Shaping a nanobody against flavin reductase

This site on bacterial flavin reductase poses a mixed chemical problem. Nonpolar and aromatic side chains, which tend to avoid water, lie among charged loop residues, which are costly to bury without a polar partner. A binder must accommodate both. All structures and binding effects described here are computed, and none is measured.

Target sequence: MNLSDKKRALKMFQYGLYILTAKATDPKESMPYAAATVTWVSQASFEPPLVMVGIRNESWANEAVKQSKSFALNVLGKNQKAMASKFFKEVHLDGNKINGCEFEAGVTGAPLFLEANAALECSVEERIKKGDHTIVIGKIVNARLNETEDEPMLLRDTGWSYGG

Starting nanobody sequence: QVQLVESGGGVVQPGRSLRLSCAASGFLLSIGEIGWYRQAPGKQRELVASISVEFNSPNYADSVKGRFTISRDNSKNTMYLQMNSLKPEDTAVYYCATVQSIPYSPKSIIHWGQGTQVTVSS

Computed backbone of the complex, before any changes:
């Protein structure tokens, strides 16, 4: 297999940009929440309404999702590159803010960010651990739109990359 | 054991350039988040520039955007800060850092270098 061709072909994939959140049922270091920027997200079914997301195996986000069997995807708007970057790193909880971003707990317990364009709450249907990311299949159990006219963010528009 | 060693600091005139280097041992810079921080006398340590390895996302403080460039050379396990158009307000001790995530934990470990002095004086 030509490794350069594989890498270049994979970089042609287009992604959105999301903050995945979950509430851990067994918190560590007194941190009950996970929040991480993710991009390997797609709709996977109309009925039942399924999504799929790739979550790095050894991450706190993957552990929290495994424990709670639920998560949320916070859909970022085009002007929220700065918010996305806050979730490349360790999360800190201060009242109703995670890394300075205000949230409310959803029906799943997962944080829903008030500044995001939308949030989808999911129950875990299946977790598939075959590589360096766990593929999580989630059934949508709740959806929220925030009042914004901002277009959804694309990874390509940030100048960042993930994949290849 | 992780060790970070900065070099390349010194005294320069305003408008000149410096390149800081940070050699790492005990940790591969290719797999971690890397960054440069600075601390001026009487001030808190502040982020200057960073790269997330997962998103390959350079980030810069507003005060240095367009003047400073962070980079790395994985073959030498070394990160760099190219500092152009230096100003007196850039005078500080500069520290390199890496952030190591703890598996299955919300916590991370930050590894710091010893610092190198940069002085910009007229």

Residues are numbered sequentially along each chain, without an antibody scheme. The nanobody initially engages through two of its binding loops. In CDR2, F55 lies against the target's T37, F88, L155, W160 and Y162, while CDR3 meets charged target residues including E29, E58 and E90. Each round alters the working design, the best sequence so far, and every change is in the nanobody.

Round 1 makes P106→H in CDR3, and the predicted verdict is a loss. Proline rests against the target's K28, E29, M31 and W60, whereas the histidine variant cannot be placed reliably. Proline's compact ring may both fit this surface and hold the loop in shape.

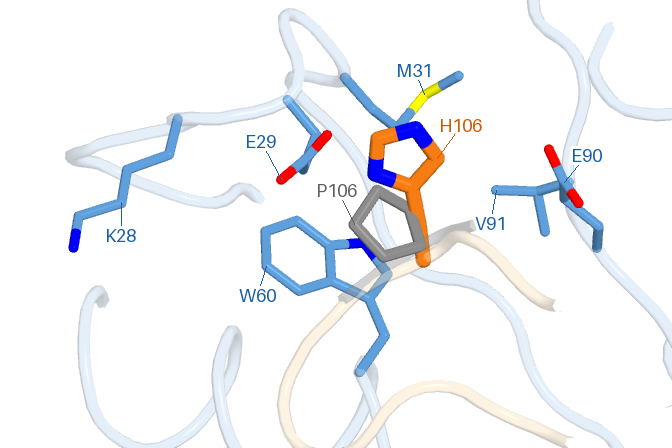
P106→H is shown near target K28, E29, M31 and W60, with the old side chain gray, the new one orange and target residues blue. Only one of the repeated predictions is pictured each time, with dashes for its possible hydrogen bonds; a bond that most other predictions lack is treated as absent in the text.

After round 2's F55→V and N56→E in CDR2, modelled binding is worse than the working design's. N56 only grazes the target's W160 and S161, but F55 sits in a largely nonpolar pocket. The variant's position is uncertain. Valine may be too small for the pocket, although the added charge could also matter.

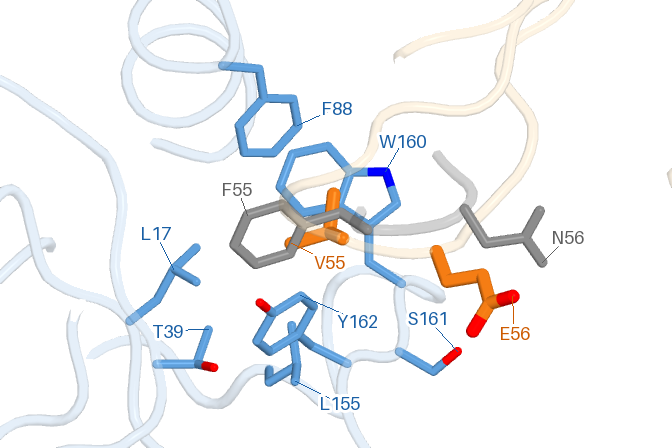
F55→V and N56→E appear with target F88, L155, W160, S161 and Y162.

Round 3 introduces S30→N in CDR1, with a strongly favorable computed effect. Neither side chain keeps a contact with the target. Elsewhere, the nanobody's I31 now meets target R56, Y104 gains a backbone hydrogen bond to target K28, and F55 leaves target L155. The benefit may come indirectly through loop shape, but the contacts do not establish how. N30 enters the working design.

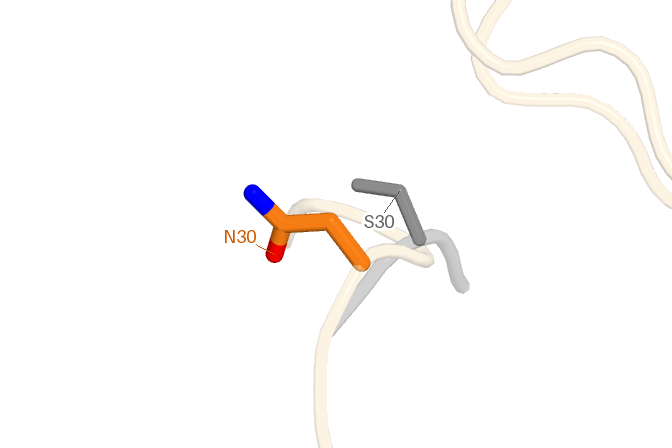
S30→N is shown with no target residue near enough to draw.

Round 4 pairs S57→A in CDR2 with K107→R in CDR3, improving predicted affinity. Alanine touches the target's F88 and W160 just as serine does. Arginine retains lysine's contact with target E29 and salt bridge to E90, and adds hydrogen bonds to H92 and the backbone of V91. Its broad guanidinium group can serve several partners at once, a plausible source of the gain, though neither change is tested alone. Both are kept.

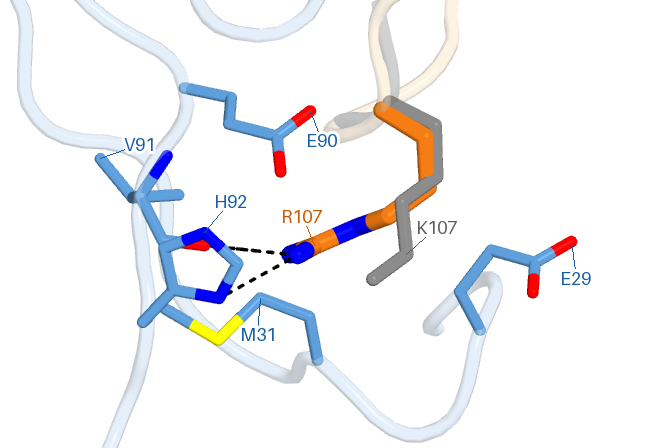
K107→R appears beside target E29, E90, V91 and H92.

In round 5, the expected effect of E54→F and A57→Y on binding is a reduction. Within CDR2, phenylalanine keeps glutamate's contact with target Y162 and adds R56. Tyrosine keeps target W160 but trades F88 for K81. Removing a negative charge near the target's R56, or crowding position 57, may outweigh the new packing.

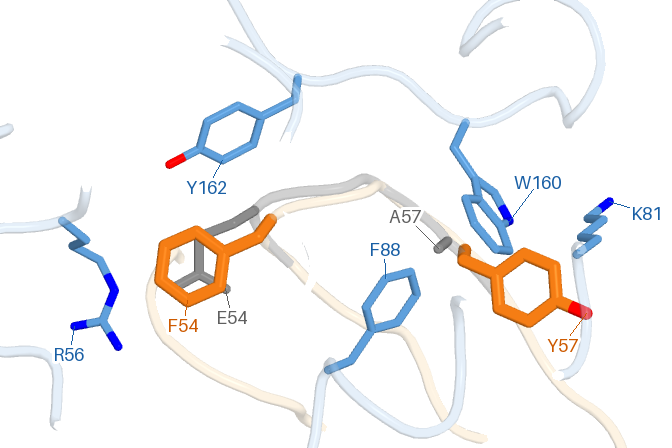
E54→F and A57→Y are drawn with target R56, K81, F88, W160 and Y162.

Round 6's variant, with F55→H and R107→D, is predicted to bind far worse than the working design. No dependable bound arrangement emerges. Histidine puts a more polar ring where phenylalanine meets target T37, F88 and Y162, and aspartate reverses the charge facing target E29 and E90. Poorer packing and repulsion could both contribute.

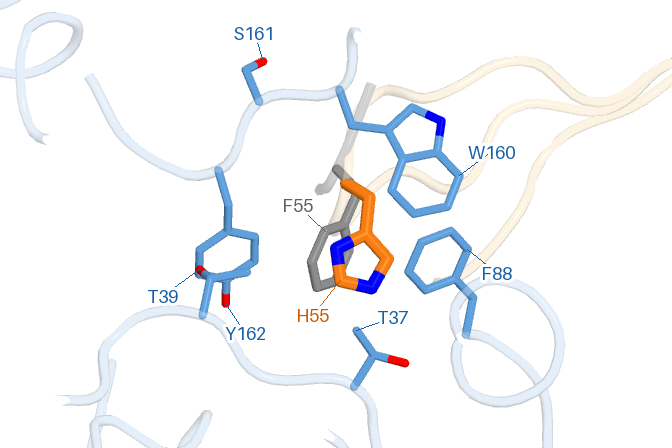
F55→H is laid onto the earlier design's pose among target T37, F88, S161 and Y162.

Round 7 combines F55→Q with P103→R, for a computed loss. In CDR3, arginine forms a salt bridge with target E58, which proline scarcely reaches. Glutamine preserves the backbone hydrogen bond to target S161 and contact with F88, but gives up T37 and Y162. The nanobody's Y104 also loses target E63. The new charge pair apparently cannot repay the lost packing.

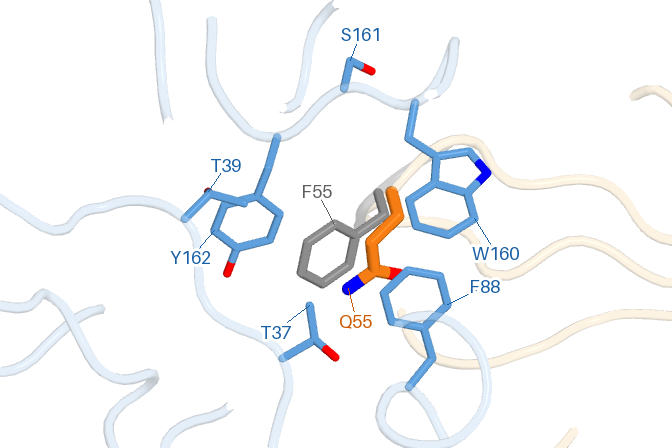
F55→Q is shown among target T37, F88, S161 and Y162.

With S52→G and N56→L in CDR2, modelled binding in round 8 is far worse. Glycine loses serine's contact with target F88, while leucine, like asparagine, only skims target W160 and S161. The nanobody also loses E33's salt bridge to target K89, F55's backbone bond to target S161 and P106's contact with target E29. Such scattered losses suggest a shifted interface, perhaps because glycine loosens the loop.

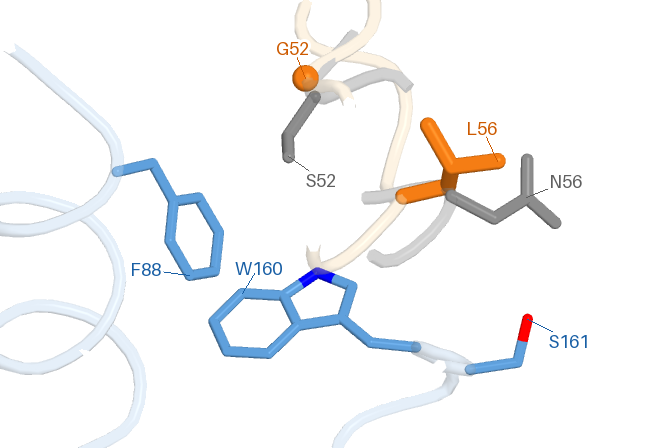
S52→G and N56→L appear near target F88, W160 and S161.

Round 9 repeats S52→G, now with S108→M in CDR3, and the predicted effect is strongly unfavorable. Glycine hardly reaches target F88. Methionine keeps the backbone hydrogen bond to target E90 and adds packing against K89 and E90, and the nanobody's F55 and R107 gain contacts too. These additions do not explain the decline. Glycine, common to both rounds, is the suspect, but is never isolated.

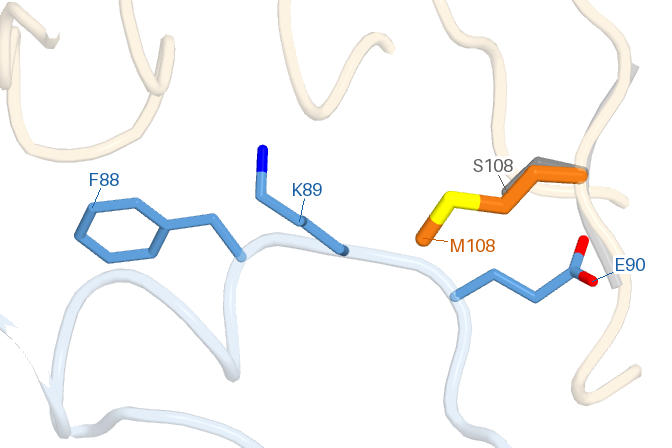
S108→M is drawn beside target F88, K89 and E90.

Round 10's CDR3 changes, S105→I and P106→M, greatly weaken computed affinity. Serine only brushes target E29 and W60, while proline lies against both, along with K28 and M31. The variant has no trustworthy placement, echoing round 1 and suggesting again that the loop depends on proline.

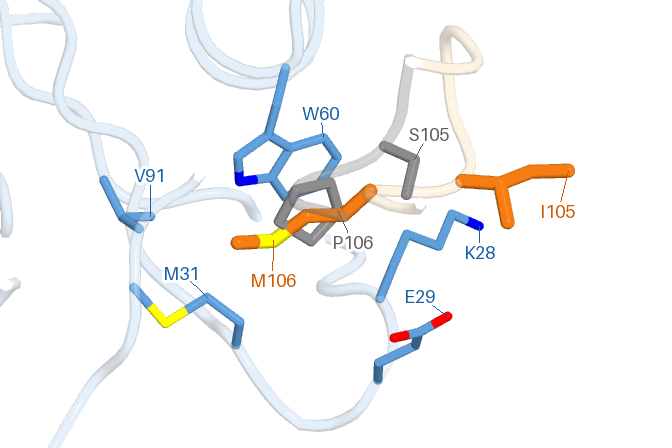
S105→I and P106→M appear with target K28, E29, M31 and W60.

In round 11, the expected effect of S52→M and F55→W on binding is an improvement. Methionine maintains contact with target F88, although the nanobody's A57 loses it. Tryptophan retains phenylalanine's target partners T37, F88 and Y162 and the backbone bond to S161, and also reaches L17, V38, T39 and L155. The larger ring probably fills the pocket more completely, though methionine may share the credit. Both changes join the working design.

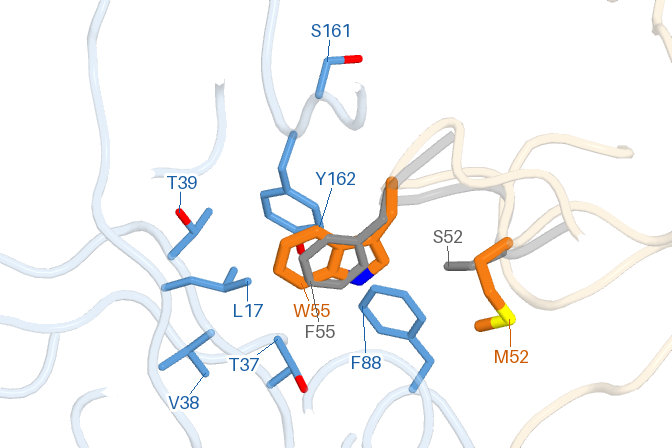
S52→M and F55→W are shown among target L17, T37, V38, T39, F88 and Y162.

Round 12's variant, with S105→G and R107→P, is predicted to bind far worse. Glycine gives up serine's marginal contacts. Proline touches target E90 but lacks arginine's salt bridge, hydrogen bonds and contact with target E29. Despite some new packing elsewhere, the nanobody's Y104 parts from target E58, and P106 from target K28. Altered backbone flexibility may compound the loss of polar bonds.

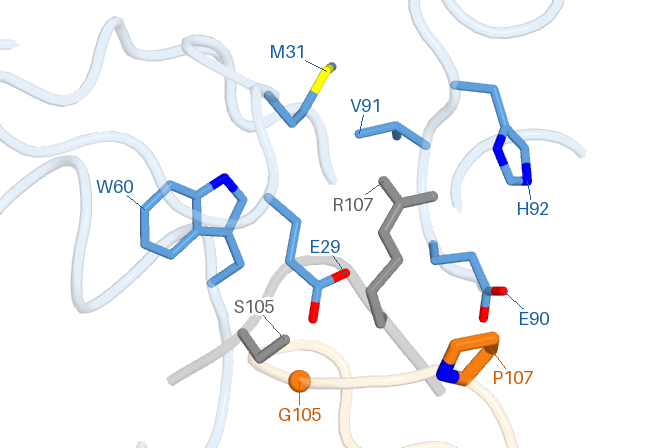
S105→G and R107→P appear near target E29, W60, E90, V91 and H92.

Round 13 makes W55→V and A57→I, and the computed verdict is a large loss. Isoleucine adds target F88 to alanine's contact with W160. Valine holds target F88, Y162 and the S161 backbone bond, but loses L17, T37, V38, T39 and L155. An underfilled pocket is the likely cost, consistent with round 2.

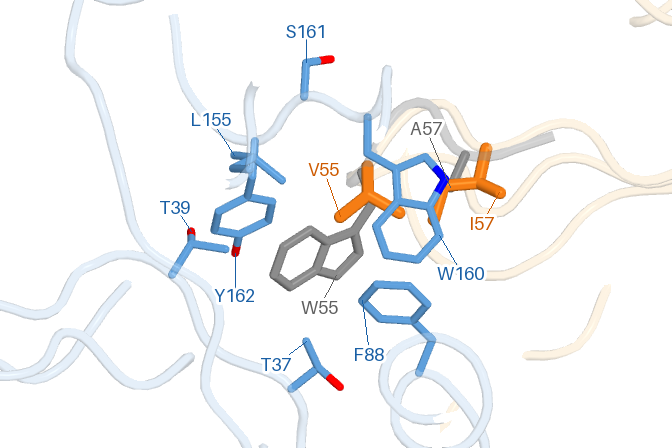
W55→V and A57→I are drawn with target T37, T39, F88, L155, W160 and Y162.

After N56→Y and R107→H in round 14, modelled binding is worse. Tyrosine settles against target S161, which asparagine only grazes. Histidine touches target E29 and hydrogen bonds to E90, but the salt bridge and links to V91 and H92 disappear. The nanobody's P106 also loses target E29. Shorter and mostly uncharged, histidine seems a poor substitute between acidic residues.

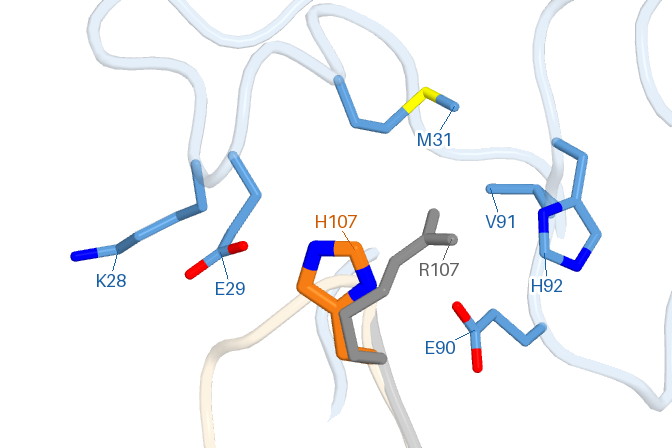
R107→H is shown beside target E29, E90, V91 and H92.

Round 15 introduces Y104→G and R107→S in CDR3, with an unfavorable predicted effect. Glycine retains the backbone bond to target E58 but loses tyrosine's packing against E58 and E63. The new serine and neighboring S105 hydrogen bond to target E29, while P106 leaves it. These bonds apparently cannot replace the aromatic ring and arginine's links to target E90, V91 and H92.

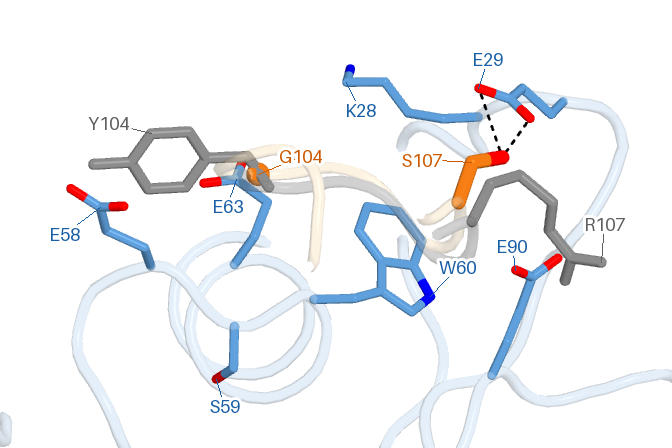
Y104→G and R107→S appear with target E29, E58, E63 and E90.

The best design overall is that of round 11, carrying S30→N, S52→M, F55→W, S57→A and K107→R. It is predicted to bind far better than the start, with a confidently modelled interface.

Final sequence: QVQLVESGGGVVQPGRSLRLSCAASGFLLNIGEIGWYRQAPGKQRELVASIMVEWNAPNYADSVKGRFTISRDNSKNTMYLQMNSLKPEDTAVYYCATVQSIPYSPRSIIHWGQGTQVTVSS

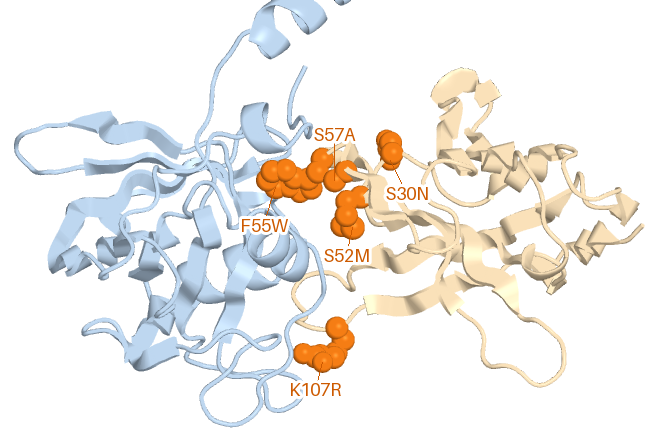
The final complex shows the target in pale blue, the nanobody in pale orange and side chains that differ from the start as orange spheres.

The predictions favor a binder with a large aromatic side chain at 55, filling the pocket around target F88 and Y162, and arginine at 107, engaging target E90, V91 and H92. They favor keeping proline at 106 against target M31 and W60, and tyrosine at 104 against target E58 and E63. In support, the preferred nanobody has methionine at 52, small alanine at 57, glutamate at 33 opposite target K89, and asparagine at 30, whose benefit appears indirect. Although most changes come in pairs, the pattern argues against small or polar residues at 55, glycine at 52, replacing proline at 106, and removing or reversing the positive charge at 107.